# Side-chain replacements in a minibinder for a pyridoxamine 5'-phosphate oxidase family protein

The target is a bacterial pyridoxamine 5'-phosphate oxidase family protein, or possibly one domain of it.

Target sequence: MQQKILSFLQSQHFMAIATVSPENKPQVATMLYVIDQDFNIYFATHSSARKATNIAQNNAVALVIWEHNNLSIQIEGVADAVTNPQELQTTLQKLADAASGVPNFYPPVLRMPGQDYALFKVATQTCRYIDLKDENMKGYSAVVNEIKF

Starting binder sequence: SEFEPENLDPEDRAIVEQLERNFRRIVKANPGLLEDFAESVGLKDEKEKKDPRLVLRALMRRAKAQSGDENIAVSQISQEVLLQVLASLDPN

Computed backbone of the complex, before any changes:
Amino acid sequence: MQQKILSFLQSQHFMAIATVSPENKPQVATMLYVIDQDFNIYFATHSSARKATNIAQNNAVALVIWEHNNLSIQIEGVADAVTNPQELQTTLQKLADAASGVPNFYPPVLRMPGQDYALFKVATQTCRYIDLKDENMKGYSAVVNEIKF
Amino acid sequence: SEFEPENLDPEDRAIVEQLERNFRRIVKANPGLLEDFAESVGLKDEKEKKDPRLVLRALMRRAKAQSGDENIAVSQISQEVLLQVLASLDPN
């Protein structure tokens, strides 16, 4: 089951990620992501972006990845900036491949010179999932599967 | 320029060629991004603004200049430019 979940997550490239503002309010954004074999989820953003400043003060994050009539995956974890050069190199290539395969993703406006950029790594702590194609999921309201890391 | 293949040793040449392949694929998938990068580096000529090779070279020169390190490795320049390009796909 964990390998089925990983294979699905590797086949998708968009997530909805929630971060916590300094005022303890949830904020959500759509992000291009990639995942490694250890359920670490990576995305790139400007260091001044709202999600990046939220993570700097509270690194708890939640995210969802889903496909209609297949799987719904909810992940909770902690986000930190990646500083290791080899991890950066490997991950940036995976993100470049993902970005190349997703046409018409609307980019933000690049109007502010001098902004810093960061690659974030979400270390997954829990993964909750619903397999919508599983015949044993009849009566779903009673069962949500969970993996702890 | 210093990033042309004839001015690079084989390892650095491979890095620049891979970065250019990645950049071309990303801007092909997201056509408005090329113009945004061209404007961010101050390119004015319409033909240059539409040439991914020239835009990428300008991004690389800017990254080197911003590092403050004249001896910065090509691999580090490549990582910084690719990170900038990928971070620009953030929809907010």
């Amino acid at each position: 089951m964990q390998q089925k979940i990983l294979s699905f997550l590797q086949s998708q490239h968009f997530m909805a990620i929630a971060t916590v503002s300094p005022e303890n309010k949830p904020q959500v954004a759509t992000m291009l992501y990639v995942i490694d074999q250890d359920f670490n989820i990576y995305f790139a953003t400007h260091s001044s972006a709202r999600k990046a400043t939220n993570i700097a003060q509270n690194n708890a994050v939640a995210l969802v990845i889903w496909e209609h009539n297949n799987l719904s995956i909810q992940i909770e974890g902690v986000a930190d900036a990646v500083t290791n050069p080899q991890e950066l190199q490997t991950t940036l290539q995976k993100l470049a491949d993902a970005a190349s395969g997703v046409p018409n993703f609307y980019p933000p406006v690049l109007r502010m010179p001098g902004q810093d950029y960061a690659l974030f790594k979400v270390a997954t702590q829990t993964c909750r999932y619903i397999d919508l194609k599983d015949e044993n999921m009849k009566g779903y309201s009673a069962v949500v599967n969970e993996i702890k890391f | 320029s210093e990033f042309e293949p004839e001015n690079l040793d084989p390892e650095d040449r491979a890095i620049v060629e891979q970065l250019e392949r990645n950049f071309r694929r990303i801007v092909k998938a997201n056509p408005g991004l090329l113009e945004d990068f061209a404007e961010s580096v101050g390119l004015k000529d319409e033909k240059e603004k539409k040439d991914p090779r020239l835009v990428l070279r300008a991004l690389m020169r800017r990254a080197k200049a911003q590092s403050g390190d004249e001896n910065i490795a090509v691999s580090q320049i490549s990582q910084e430019v690719l990170l900038q390009v990928l971070a620009s796909l953030d929809p907010n």

Every structure and outcome here comes from computation, not from measurement.

## L86N

What happens when Leu86, in the binder's fifth helix, becomes asparagine?

Result: Predicted affinity is much lower, so the starting design remains the parent. Leu86 rests against target Leu92, Leu95 and Ala96, whereas the mutant cannot be placed reliably. A polar amide is probably a poor substitute on this nonpolar patch.

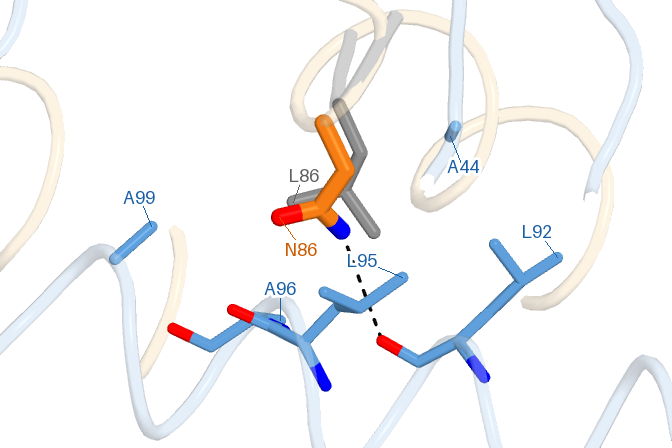
L86N near target Leu92, Leu95 and Ala96, with the old side chain gray, the new one orange and target residues blue. These views use one predicted model apiece and draw its polar contacts as dashes; only those that persist from model to model count as bonds in the text.

## N22D

Does a negative charge matter at position 22, in the binder's first helix?

Result: N22D is predicted to be harmless, but offers no gain and is not kept. Like asparagine, aspartate hydrogen-bonds to target Gln93 and touches Ala96. Its charge lies near target Asp97, and binder Gln18 loses its hydrogen bond to Gln93, yet neither carries an evident cost.

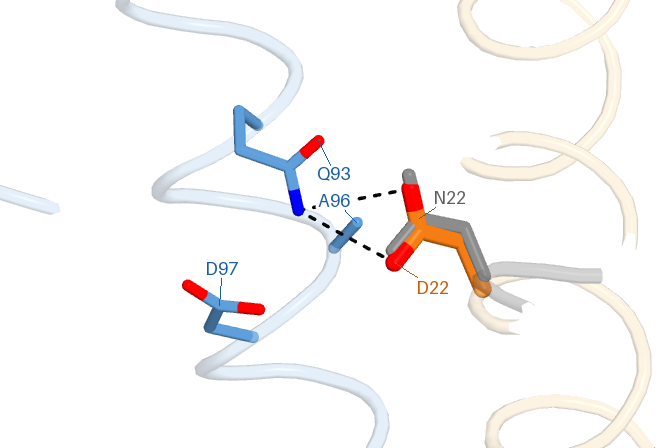
N22D beside target Gln93, Ala96 and Asp97.

## Q79E+A87F

How does the fifth helix take an added acid and an aromatic ring?

Result: The pair is predicted to be very harmful and is discarded. In the parent, Gln79 only grazes the target, while Ala87 nestles against target Ala44, Thr45 and Tyr117. The mutant has no dependable binding geometry. Phenylalanine may be too bulky, though the glutamate could also contribute.

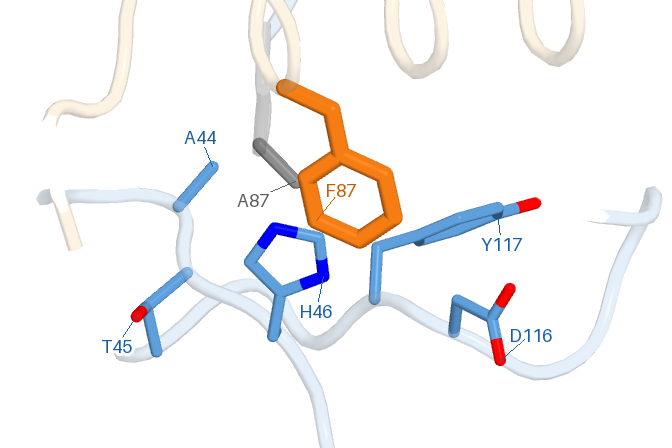
A87F among target Ala44, Thr45, His46 and Tyr117.

## L86Q+P91S

What about glutamine at binder position 86, with serine in the loop beyond?

Result: Predicted affinity falls sharply, and the parent stays. The replacements remove Leu86 from its nonpolar patch and Pro91 from target Thr30 and Phe105, and no convincing complex emerges. This agrees with L86N, although losing proline's rigid ring may matter too.

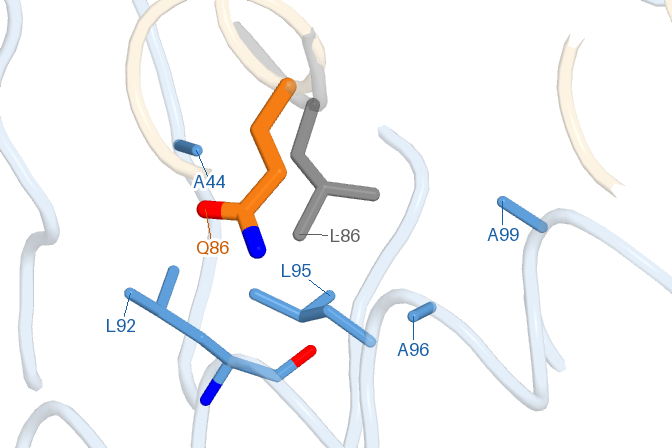
L86Q, overlaid on the parent's pose, near target Leu92, Leu95 and Ala96.

## N30H

How does histidine compare with asparagine in the loop after the binder's first helix?

Result: Predicted affinity is higher, and this mutant becomes the parent. Asn30 hydrogen-bonds to the backbone of target Phe105. His30 keeps that bond, also reaches the backbone of Ala99 and Val102, and lies against Phe105 and Tyr106. Its ring probably helps by combining hydrogen-bonding nitrogens with a flat packing surface.

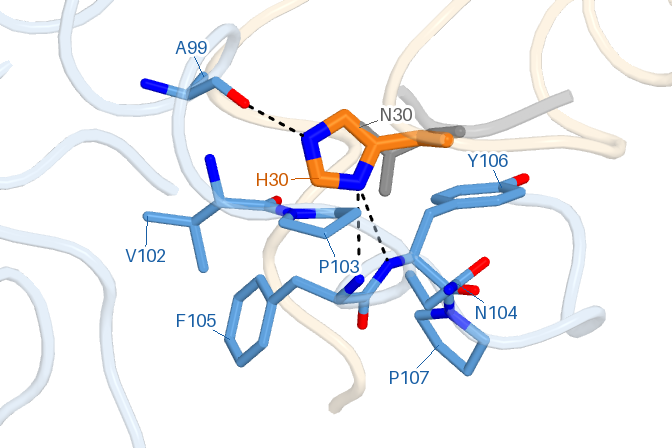
N30H beside target Ala99, Val102, Phe105 and Tyr106.

## Q84R

What does arginine do at position 84 of the binder's fifth helix?

Result: Predicted affinity is essentially unchanged, so the parent stands. Gln84 both leans on target Tyr117 and hydrogen-bonds to it, while Arg84 retains only the packing. Elsewhere, binder Asp36 gains a salt bridge to target Arg111, without net benefit.

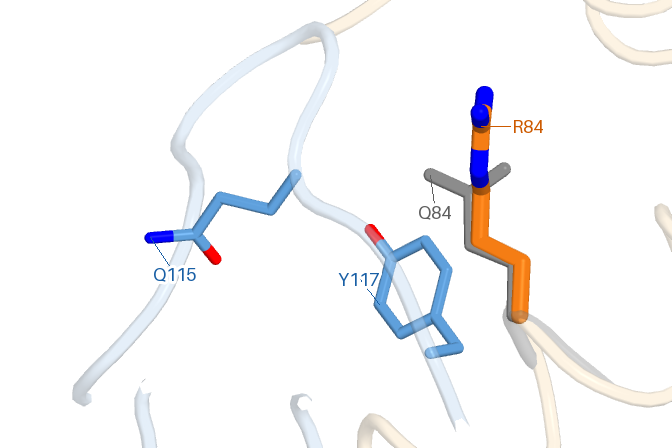
Q84R near target Gln115 and Tyr117.

## Q84M

And what does methionine do at the same position?

Result: Q84M is predicted to be helpful and is carried forward. Methionine also gives up the hydrogen bond to target Tyr117 while staying against it. That bond appears dispensable, and a flexible, nonpolar side chain may suit the aromatic ring better than glutamine or arginine does.

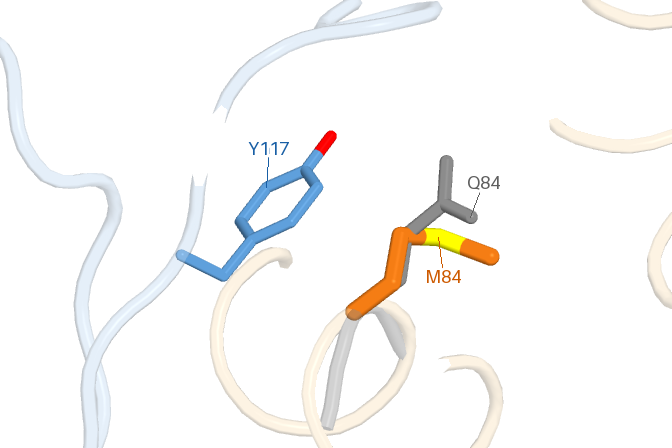
Q84M next to target Tyr117.

## L82E

How does glutamate fare in place of Leu82, also in the binder's fifth helix?

Result: Predicted affinity is lower, and the replacement is dropped. Both side chains touch target Leu92, and binder Pro91 even gains contact with target Pro107. The likely cost is chemical: a carboxylate held against leucine loses some water and receives no compensating charge.

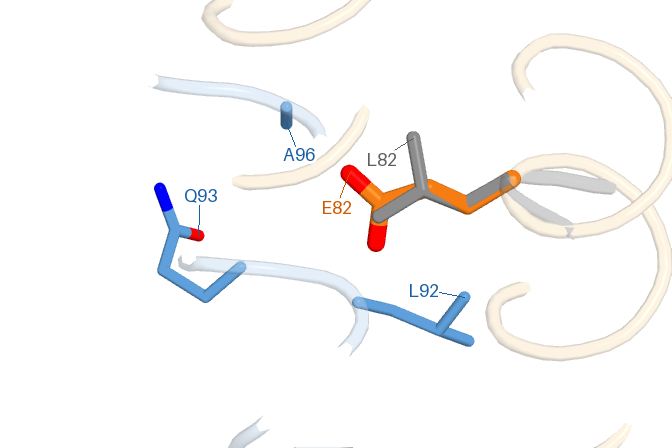
L82E near target Leu92, Gln93 and Ala96.

## H30Y+D36A

What follows from a larger ring at binder position 30 and alanine in the second helix?

Result: Together they raise predicted affinity, giving a new parent. Tyr30 keeps the hydrogen bond to target Val102's backbone and packs against Ala99, but loses histidine's bond to Ala99 and its contact with Phe105. Binder Ala29 also leaves target Ser100. Whereas Asp36 merely brushes target Leu110 and Arg111, Ala36 settles against Leu110. That nonpolar contact may help, but neither replacement is tested alone.

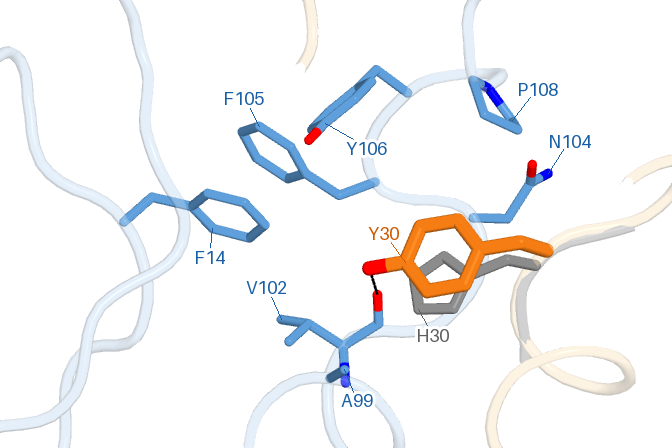
H30Y near target Ala99, Val102 and Phe105.

## N22Q+M84S

What if binder residue 22 is lengthened while residue 84 is shortened?

Result: The combination is predicted to be strongly harmful and is not retained. Gln22 still hydrogen-bonds to target Gln93 but no longer touches Ala96, which binder Leu82 now contacts. Ser84 remains against target Tyr117, and binder Gln79 loses a hydrogen bond to target Pro85's backbone. Serine probably covers the tyrosine less well than methionine, but either replacement could be responsible.

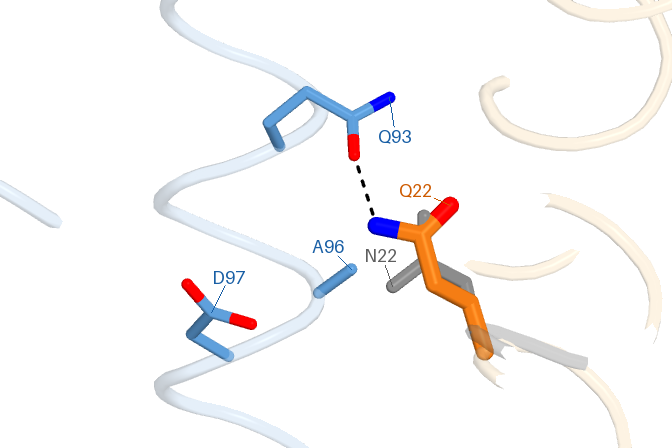
N22Q beside target Gln93, Ala96 and Asp97.

## A87Q

How does the binder respond to glutamine at position 87?

Result: Predicted affinity drops steeply, so the parent keeps alanine. Gln87 still touches target Thr45 and Tyr117 but trades Ala44 for His46. Binder Leu83 loses target Leu119, and binder Leu86 loses target Ala96, which Leu82 picks up. The larger side chain seems to unseat the helix, a reading consistent with the mutant containing A87F.

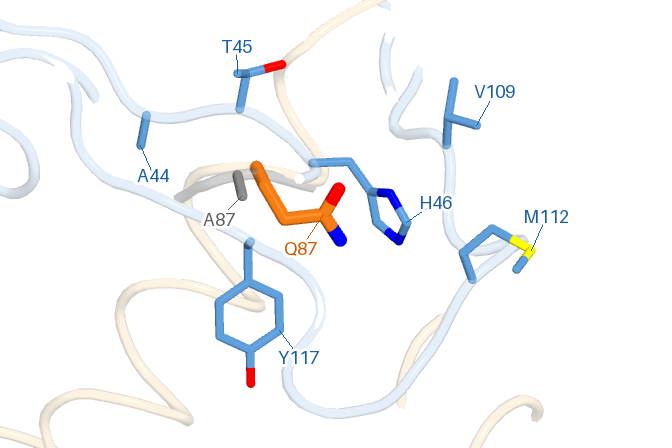
A87Q among target Ala44, Thr45, His46 and Tyr117.

## L82K+L89P

What happens when lysine and proline replace two leucines of the fifth helix?

Result: Predicted affinity is far lower, and both are rejected. In the parent, Leu82 lies on target Leu92, while Leu89 makes only glancing contact with target Leu32 and Ala99. The mutant's placement is uncertain. Lysine puts a charge where glutamate is also unfavorable, and proline may distort the helix end; their effects cannot be separated.

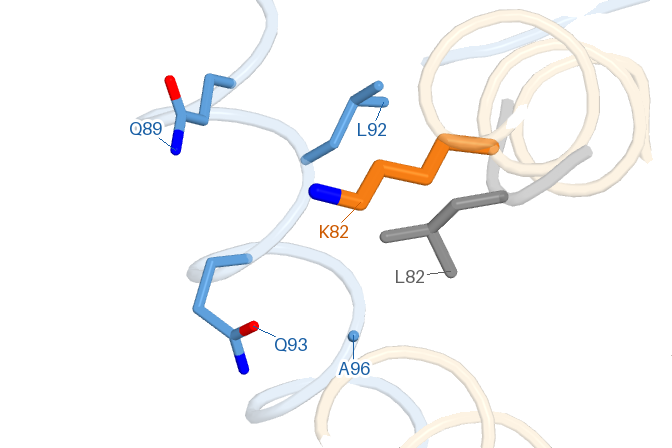
L82K, overlaid on the parent's pose, near target Gln89, Leu92, Gln93 and Ala96.

## G32A

Does adding a methyl group at position 32, in the binder's second helix, make a difference?

Result: G32A is predicted to be neutral and is not adopted. Glycine has no consistent partner, while alanine touches target Pro108, and binder Tyr30 gains contact with target Asn104. Added contacts evidently need not improve a design.

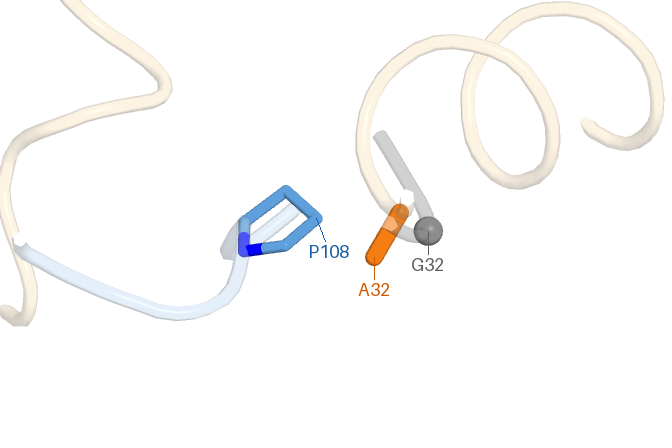
G32A next to target Pro108.

## M84P

How does proline compare with methionine at binder position 84?

Result: The replacement is predicted to be severely harmful, so methionine stays. Met84 packs against target Tyr117, whereas the mutant finds no reliable position on the target. Proline lacks a backbone amide hydrogen and probably disrupts the helix that also presents binder Leu83, Leu86 and Ala87.

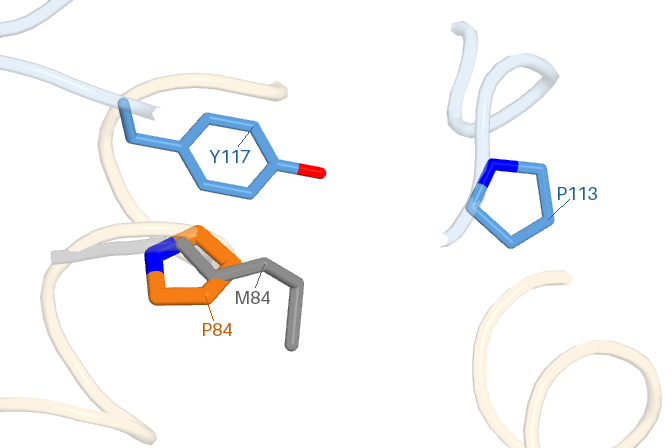
M84P near target Pro113 and Tyr117.

## Y30H+Q79R

What comes of returning binder position 30 to histidine while placing arginine at 79?

Result: Predicted affinity is higher, and both replacements are kept. His30 preserves the bond to target Val102's backbone, regains the one to Ala99, and packs against Pro103 and Phe105. Binder Ala29 again meets target Ser100. Gln79 hydrogen-bonds to target Pro85's backbone and touches Gln89, whereas Arg79 gives up that bond and stretches across Pro85, Leu88, Gln89 and Leu92. Its long hydrocarbon stem may suit that surface, but the gain belongs to the pair.

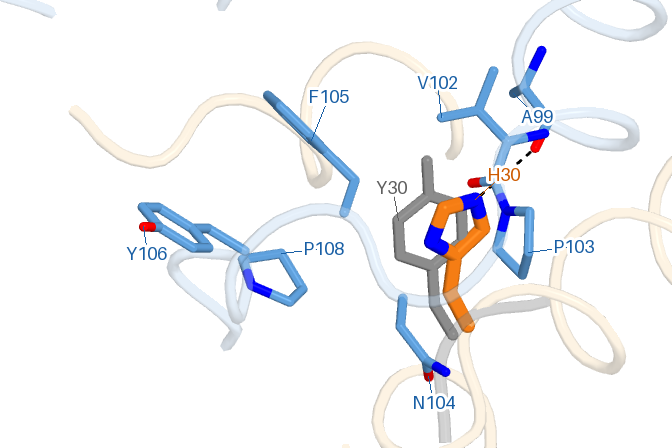
Y30H near target Ala99, Val102, Pro103 and Phe105.

## What the target asks of a binder

The best design carries N30H+D36A+Q79R+Q84M. It has a confidently modelled interface and much higher predicted affinity than the starting binder.

Final binder sequence: SEFEPENLDPEDRAIVEQLERNFRRIVKAHPGLLEAFAESVGLKDEKEKKDPRLVLRALMRRAKAQSGDENIAVSQISREVLLMVLASLDPN

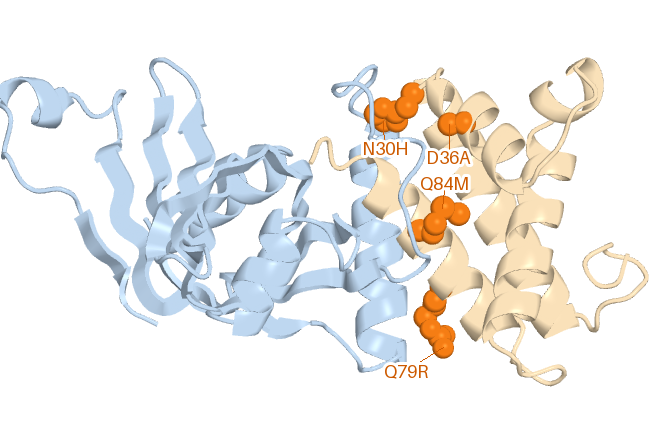
The final complex, with the target pale blue, the binder pale orange and side chains that differ from the start as orange spheres.

The predictions favor an intact, largely nonpolar face on the binder's fifth helix. Leucines at 82 and 86 cover the target's helix around Leu92 and Ala96, and Leu83, never varied, spans target Leu92 and the strand from Tyr117 to Leu119. Binder position 87 appears to need a small side chain, while methionine is the best residue tried at 84, against target Tyr117.

At binder position 30, they favor a ring that can hydrogen-bond to the target's backbone around Val102. Ala36 and Arg79 belong to helpful pairs, with their individual value unresolved. The final model also has salt bridges from binder Arg25, Glu39 and Asp90 to target Asp97, Arg111 and Lys51, respectively, though none is tested directly.

The predictions argue against polar amides at binder position 86, charge at 82, bulk at 87 and proline within the fifth helix.